# Editing a nanobody against a bacterial SET domain

The nanobody covered a surface built mostly from loops on a bacterial SET domain-containing protein-lysine N-methyltransferase. That surface included short strands near the target's N-terminus, a serine- and threonine-rich loop, and a C-terminal stretch in which hydrophobic residues sat beside glutamates.

Target sequence: MKTMVQNSSIHGRGLFSSTEIKEGEHIGTFEGIPAKRNNKYILWLEEEKGLIPYRIINEMKYANHSTSPNAELDGLNMFATKRIFIGEEITFHYGSDWS

Starting nanobody: QVQLVESGGGLVQAGGSLRLSCAASGYTSSIATIGWFRQAPGKEREGVAAMIIGSGETLYADSVKGRFTISRDKGKNTVYLQMDSLKPEDTATYYCAANRRTPSGEFEWHWGQGTQVTVSS

Here is the predicted structure of the unmutated complex.
């Protein structure tokens, strides 16, 4: 297990690395169920039939936004864009696909 | 700005102990993680131990688990690395470092000057 949810010194909770993570390494997979309402923790995915909202139910939902992130999404998967040191907070750029 | 000053390095025989200190000053309320890193000549800098400030959770590289302990003096913004059962392969320059979140939401590392630890066999 490469990640843990911990209190963020800035606000709320955050997703933190429990180990070193190498650039390009897979960090984790968002687990979601189809959403019927536009609630918190919604990821919009493009599928064959169009954009589908998923409510994320696992700990990956606690990853916070950064304008200079160390991770990025590819579909439901998160990958490191740079080396992440032990105990470092994992962030991605939210964009329009996450709410 | 965050300023970090390490102390406590030195020469010690294998099996011995050292305690490193890191005094943090300046804009310390924005630190998300503080930790210890080391770099031996010809090697990449590696993380050794870290503390997540918001929760107090501590983390260690596998190579030092059970031998090194990170701790914090809550009232003084001082972080320690207790190093026990030292081995020659622990010889390195040890750096205190803080990962700080800026007001714009970006994360940046601040590094101390480093302190030398030399473990003789």
């Amino acid at each position: 297990m490469k990640t843990m949810v911990q209190n963020s010194s800035i606000h709320g909770r955050g997703l933190f690395s429990s180990t070193e993570i190498k650039e390009g390494e897979h960090i984790g997979t968002f687990e979601g169920i189809p959403a019927k309402r536009n609630n918190k923790y919604i990821l919009w995915l493009e599928e064959e039939k169009g954009l589908i909202p998923y409510r994320i139910i696992n700990e990956m939902k606690y990853a916070n936004h950064s304008t200079s992130p160390n991770a990025e999404l590819d579909g439901l998967n998160m990958f490191a864009t740079k080396r992440i040191f032990i105990g470092e907070e994992i962030t991605f750029h939210y964009g329009s696909d996450w709410s | 700005q965050v300023q970090l000053v390490e102390s406590g390095g030195g020469l010690v025989q294998a099996g011995g102990s050292l305690r490193l200190s890191c005094a943090a000053s300046g804009y310390t309320s924005s630190i998300a993680t503080i930790g210890w890193f080391r770099q031996a000549p010809g090697k990449e800098r590696e993380g050794v131990a870290a503390m997540i400030i918001g929760s107090g959770e501590t983390l260690y590289a596998d190579s030092v688990k059970g031998r090194f302990t990170i701790s914090r003096d809550k009232g003084k913004n001082t972080v320690y690395l207790q190093m026990d059962s030292l081995k020659p392969e622990d010889t390195a320059t040890y750096y205190c470092a803080a990962n700080r979140r800026t007001p714009s939401g970006e994360f940046e590392w601040h590094w101390g000057q480093g302190t030398q630890v030399t473990v003789s066999s």

All structures and outcomes described here were computed, not measured. Residues are numbered sequentially along each chain, not by an antibody scheme. Each design was made by editing the incumbent, the best design up to that point, and was compared with it.

## The binding loops around Phe16, Phe85 and Gly87

The predicted consequence of I52V+E106D was greatly weakened binding. In the binder, Ile52 of CDR2 had packed against target Gln6 and Phe16, while Glu106 of CDR3 had hydrogen-bonded to target Thr67 and rested on Ser68. The variant had no reliable bound arrangement. Both side chains became shorter and may have lost their reach, but their effects could not be separated.

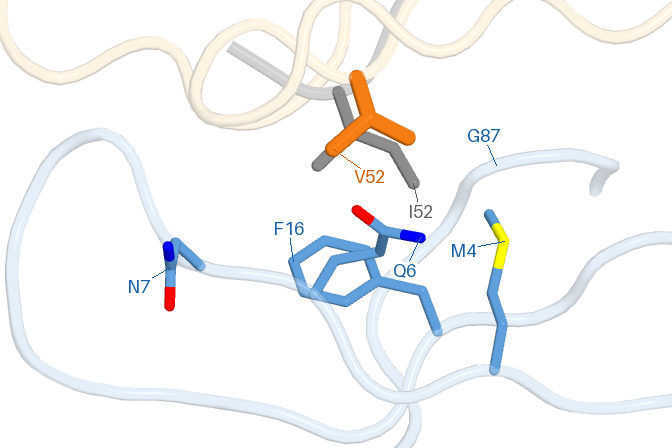
I52V near target Gln6 and Phe16, with the old side chain in gray, the new one in orange and target residues in blue. Only one of the repeated predictions is pictured each time, with dashes for its possible hydrogen bonds; the text follows the consensus of the predictions, so the two can differ.

Consider W109M, which sharply lowered the predicted affinity. The binder's Trp109, in CDR3, had lain against target Phe85 and Glu88, and methionine yielded no convincing complex. A thin, flexible side chain was probably a poor substitute for the broad indole ring, although both are hydrophobic.

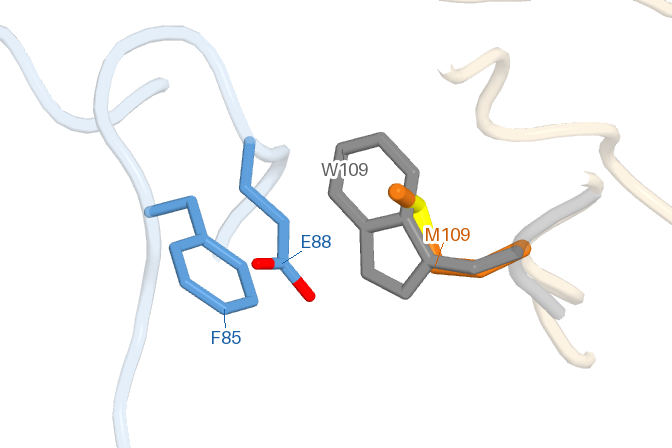
W109M, laid onto the earlier design's pose, beside target Phe85 and Glu88.

Relative to the incumbent, G105A seemed to strongly disfavor complex formation in the prediction. The binder's Gly105 had only grazed target His65 and Ser66, so its contacts did not explain why the variant could not be placed reliably. Glycine tolerates backbone angles that alanine resists, and CDR3 may have needed that freedom.

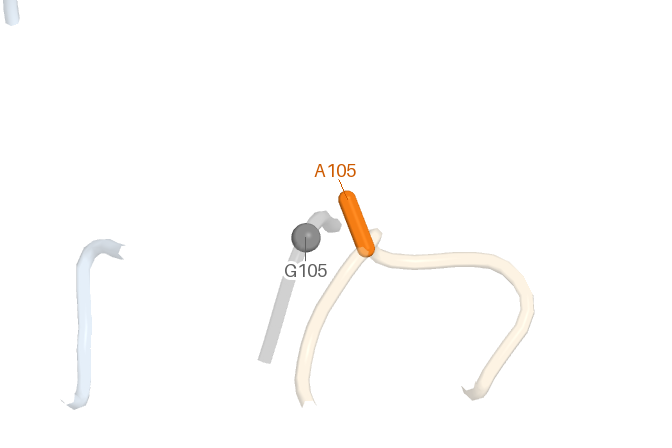
G105A, with no target residue close enough to be drawn.

With T33N+I53T, predicted binding deteriorated badly. The binder's Thr33, in CDR1, had packed on target Gly87 and hydrogen-bonded to its backbone, and Ile53, in CDR2, had leaned on target Ser9. No dependable complex emerged. Asparagine may have misplaced the hydrogen bond, or threonine may have offered too little nonpolar surface.

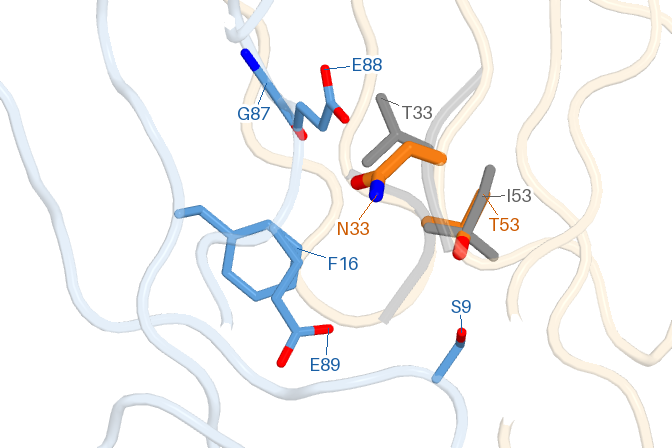
T33N+I53T, laid onto the earlier design's pose, near target Ser9 and Gly87.

Modelled binding after F107K also fell steeply. The binder's Phe107, in CDR3, had packed against target Glu89 and Thr91. A lysine near a glutamate might suggest a salt bridge, but the variant found no settled position on the target. The flat ring apparently mattered more than a complementary charge.

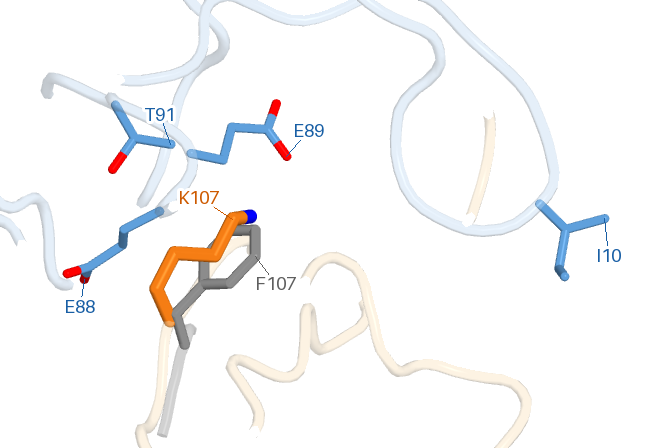
F107K near target Ile10, Glu89 and Thr91.

As far as predicted binding went, L59E was highly detrimental. The binder's Leu59, in CDR2, had nestled against target Met4, Ser18 and Ile86, and glutamate left the docking uncertain. Burying a carboxylate against this largely nonpolar patch would probably cost it its water with little in return.

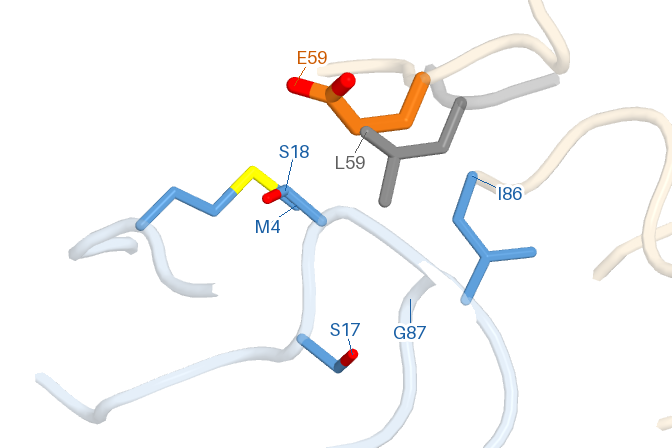
L59E beside target Met4, Ser18 and Ile86.

A32Y was predicted to weaken binding severely. The binder's Ala32, in CDR1, had made only glancing contact with target Ser9, and the tyrosine variant gave no trustworthy complex. The ring may have crowded the interface or distorted the loop, since light contact need not mean spare room.

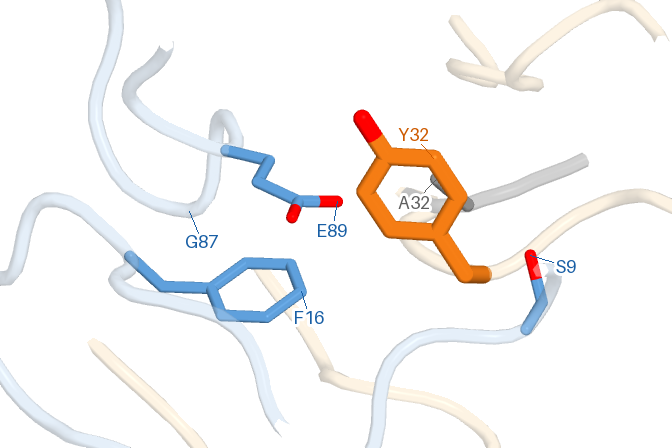
A32Y near target Ser9, Phe16 and Gly87.

## CDR3 between the Thr67 loop and Glu89

Next came E106R, which raised the predicted affinity and became the incumbent. The binder's Arg106 still packed on target Ser68 but lacked the hydrogen bond that glutamate had made to Thr67. Its neighbors gained instead. Binder Gly105 formed a backbone-to-backbone hydrogen bond with target Thr67, while binder Phe107 packed on Ser66 and bonded to Ser68 through its backbone. Arginine formed no salt bridge with the target, so the benefit probably came from better seating of the loop.

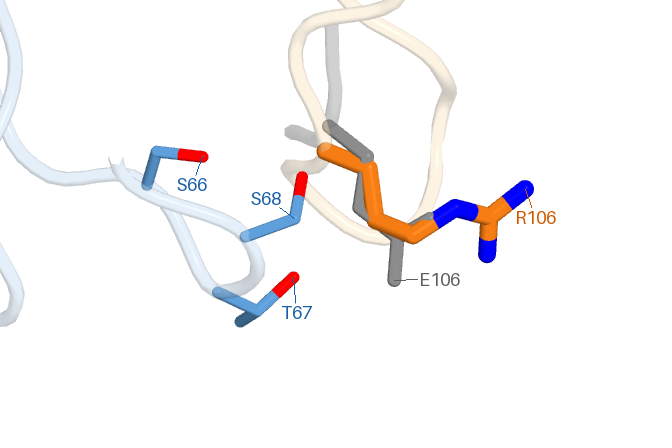
E106R beside target Ser66, Thr67 and Ser68.

Relative to this incumbent, N99G was predicted to disfavor complex formation. The binder's Asn99 had merely brushed target Glu88 and Glu89, and glycine made no lasting contact, yet contacts shifted across CDR3. Binder Arg101 gained a salt bridge to target Glu89 but left Ile10, binder Phe107 traded Ser66 for Glu88, and Gly105 lost its backbone bond to Thr67. Asn99 may have been holding the loop in shape, and the new salt bridge evidently did not make up for the losses.

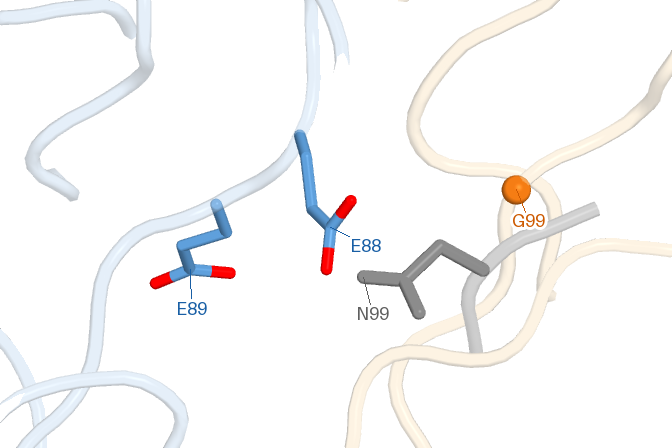
N99G near target Glu88 and Glu89.

## The Gln6 strand and the Phe85 patch

With S55Y, computed binding deteriorated markedly. The binder's Ser55, in CDR2, had both packed on target Gln6 and hydrogen-bonded to it, whereas the tyrosine variant had no credible bound position. Tyrosine also carries a hydroxyl, but holds it much farther from the backbone, probably too far for this close contact.

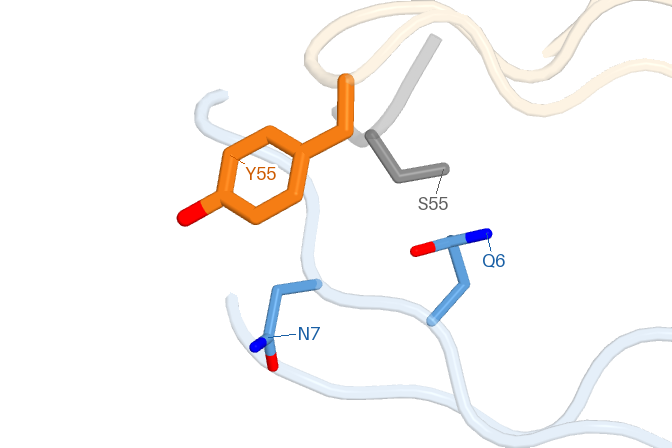
S55Y beside target Gln6 and Asn7.

Predicted binding after I52M dropped heavily. The binder's Ile52 had been seated on target Gln6 and Phe16, and with methionine the complex could not be modelled convincingly. Unlike the earlier valine, this edit came alone. The site seemed to favor isoleucine's particular length and branching over hydrophobicity in general.

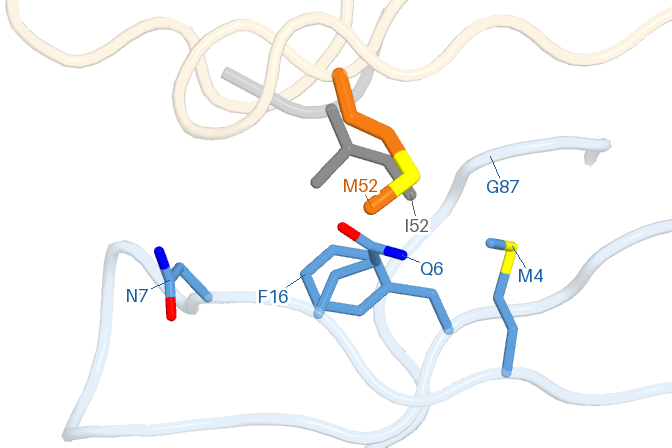
I52M near target Met4, Gln6 and Phe16.

For predicted binding, W109R was very damaging. In the incumbent, the binder's Trp109 packed on target Phe85 and Glu88 and also hydrogen-bonded to Glu88. Arginine could in principle pair with that glutamate, but no reliable complex resulted. Together with the methionine result, this suggested a need for the large aromatic face.

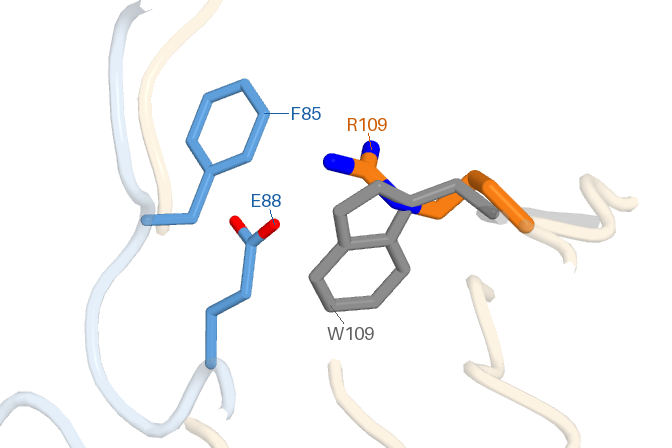
W109R, laid onto the earlier design's pose, beside target Phe85 and Glu88.

The predicted consequence of E57Y+R100Y was stronger binding, and both edits were carried forward. In CDR2, the binder's Glu57 had packed only on target Gln6, while Tyr57 also reached Met4, whose nonpolar side chain suits an aromatic ring. Binder position 100, in CDR3, had no persistent target contact before or after. The contacts thus pointed toward Tyr57, though an indirect contribution from Tyr100 remained possible.

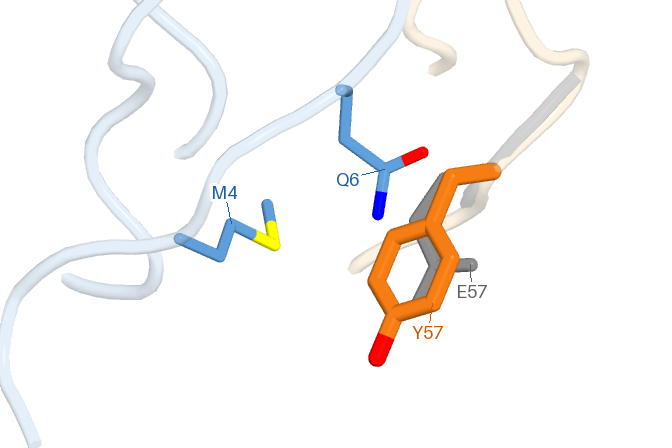
E57Y beside target Met4 and Gln6.

Consider I53V+L59W, which lowered the expected affinity far below the incumbent's. The binder's Ile53 had touched target Ser9, and Leu59 had fitted against Met4, Ser18 and Ile86. The variant did not dock dependably. Tryptophan may have been too bulky for that patch, but the shortening at position 53 could also have contributed.

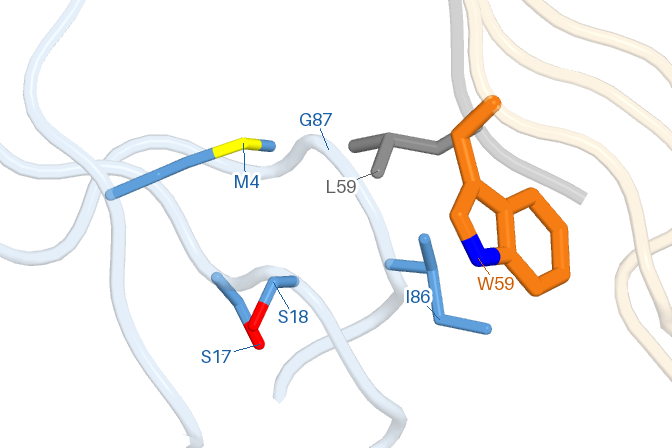
L59W near target Met4, Ser18 and Ile86.

## The His11 and Met4 sides of the interface

In the prediction, F107Y favored complex formation, and it became the incumbent. The binder's Tyr107 kept the packing on target Ser66, Glu89 and Thr91 and the backbone bond to Ser68. It gave up contact with Ile10 but added hydrogen bonds to His11 and Glu89. Binder Gly105 and Arg106 also gained backbone hydrogen bonds to target Thr67. A hydroxyl can both donate and accept hydrogen bonds, which probably let it engage these polar neighbors while the ring stayed packed.

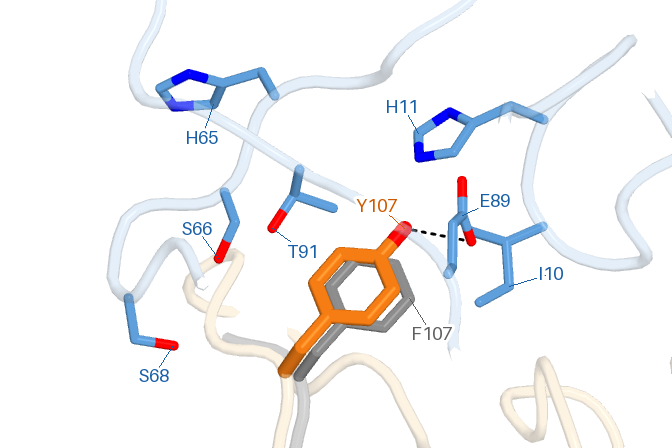
F107Y among target His11, Ser66, Glu89 and Thr91.

With L59W+R106Y, predicted binding deteriorated drastically, and no clear bound arrangement remained. The binder's Leu59 had packed on target Met4, Ser18 and Ile86, while Arg106 had rested on Ser68 and bonded to Thr67 through its backbone. Both designs containing Trp59 fared poorly, which cast suspicion on its bulk, but neither tested it alone. The effect of Tyr106 stayed unresolved.

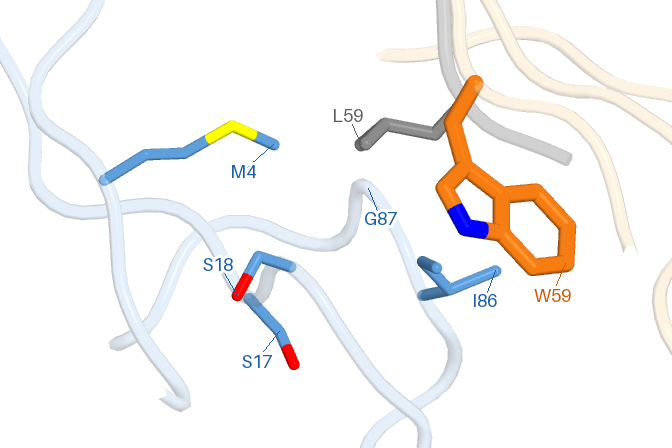
L59W against target Met4, Ser17, Ser18 and Ile86.

Modelled binding after Y107L was far poorer. The binder's Leu107 retained only packing on target Glu89, losing the hydrogen bonds to His11, Ser68 and Glu89 and the packing on Ser66 and Thr91. Binder Gly105 and Arg106 also lost their backbone bonds to target Thr67. The aromatic ring therefore seemed to brace the neighboring stretch of CDR3 as well.

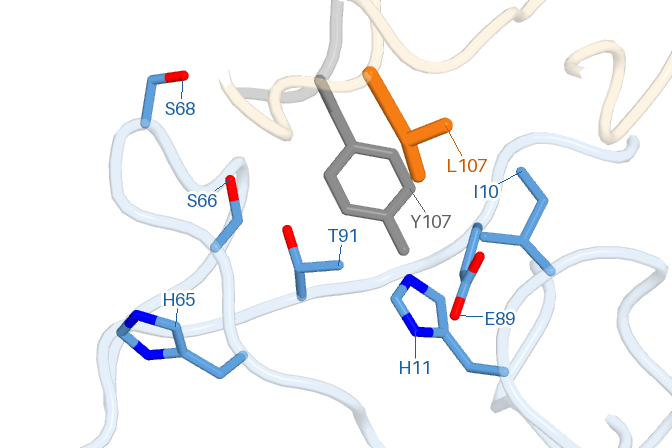
Y107L near target His11, Ser66, Glu89 and Thr91.

As far as predicted binding went, Y57D was detrimental. The binder's Asp57 still packed on target Gln6 and even gained a hydrogen bond to it, but no longer reached Met4. Covering the methionine was apparently worth more than that polar contact. Because Tyr100 was unchanged, this design showed that Tyr57 mattered in its own right.

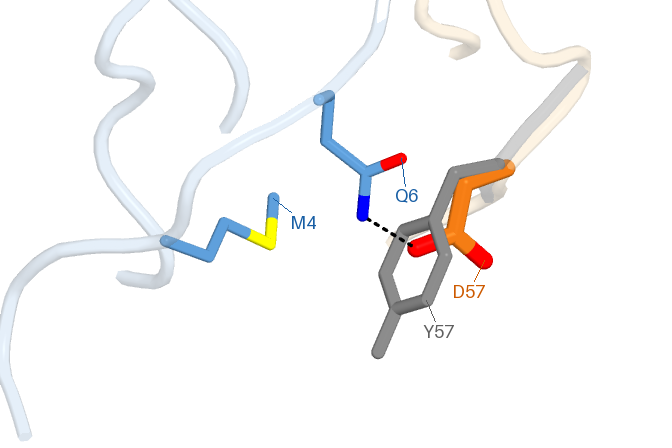
Y57D beside target Met4 and Gln6.

## The interface as a whole

The best design carried E57Y+R100Y+E106R+F107Y. It was predicted to bind far better than the starting nanobody, with a confidently modelled interface.

Its sequence: QVQLVESGGGLVQAGGSLRLSCAASGYTSSIATIGWFRQAPGKEREGVAAMIIGSGYTLYADSVKGRFTISRDKGKNTVYLQMDSLKPEDTATYYCAANYRTPSGRYEWHWGQGTQVTVSS

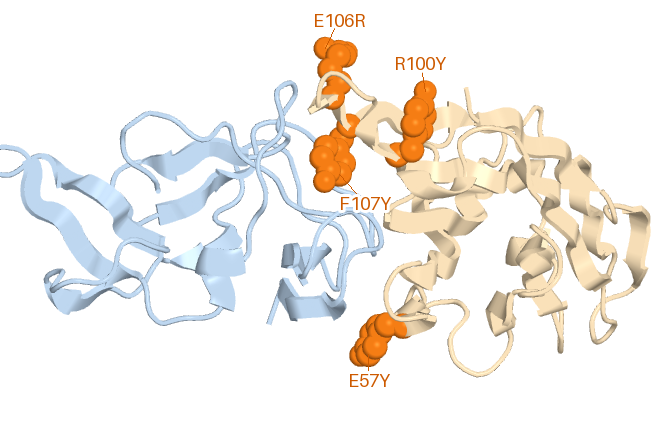
The whole final complex, with the target in pale blue, the binder in pale orange and the side chains that differ from the start as orange spheres.

In CDR3, the predictions favored tyrosine at binder position 107, packing on target Ser66, Glu89 and Thr91 and hydrogen-bonding to His11 and Glu89. They also favored tryptophan at 109 over target Phe85 and Glu88. Glycine at 105 and arginine at 106 suited backbone bonding to the target's Thr67 loop, and Asn99 was worth keeping despite its light contact.

In CDR2, they favored the branched Ile52 on target Gln6 and Phe16, the small, polar Ser55 at Gln6, the aromatic Tyr57 over Met4, and the midsized, nonpolar Leu59 against Met4 and Ile86. Binder Ile31 and Thr33 held target Ser9 and Gly87, while framework Phe37, Glu44 and Arg45 met Phe85 and Arg83, though none of these was edited alone.

The predictions argued against extra bulk at binder positions 32, 55 and 105, acidic side chains at 57 and 59, and nonaromatic replacements at 107 and 109, even positively charged ones beside the target's glutamates.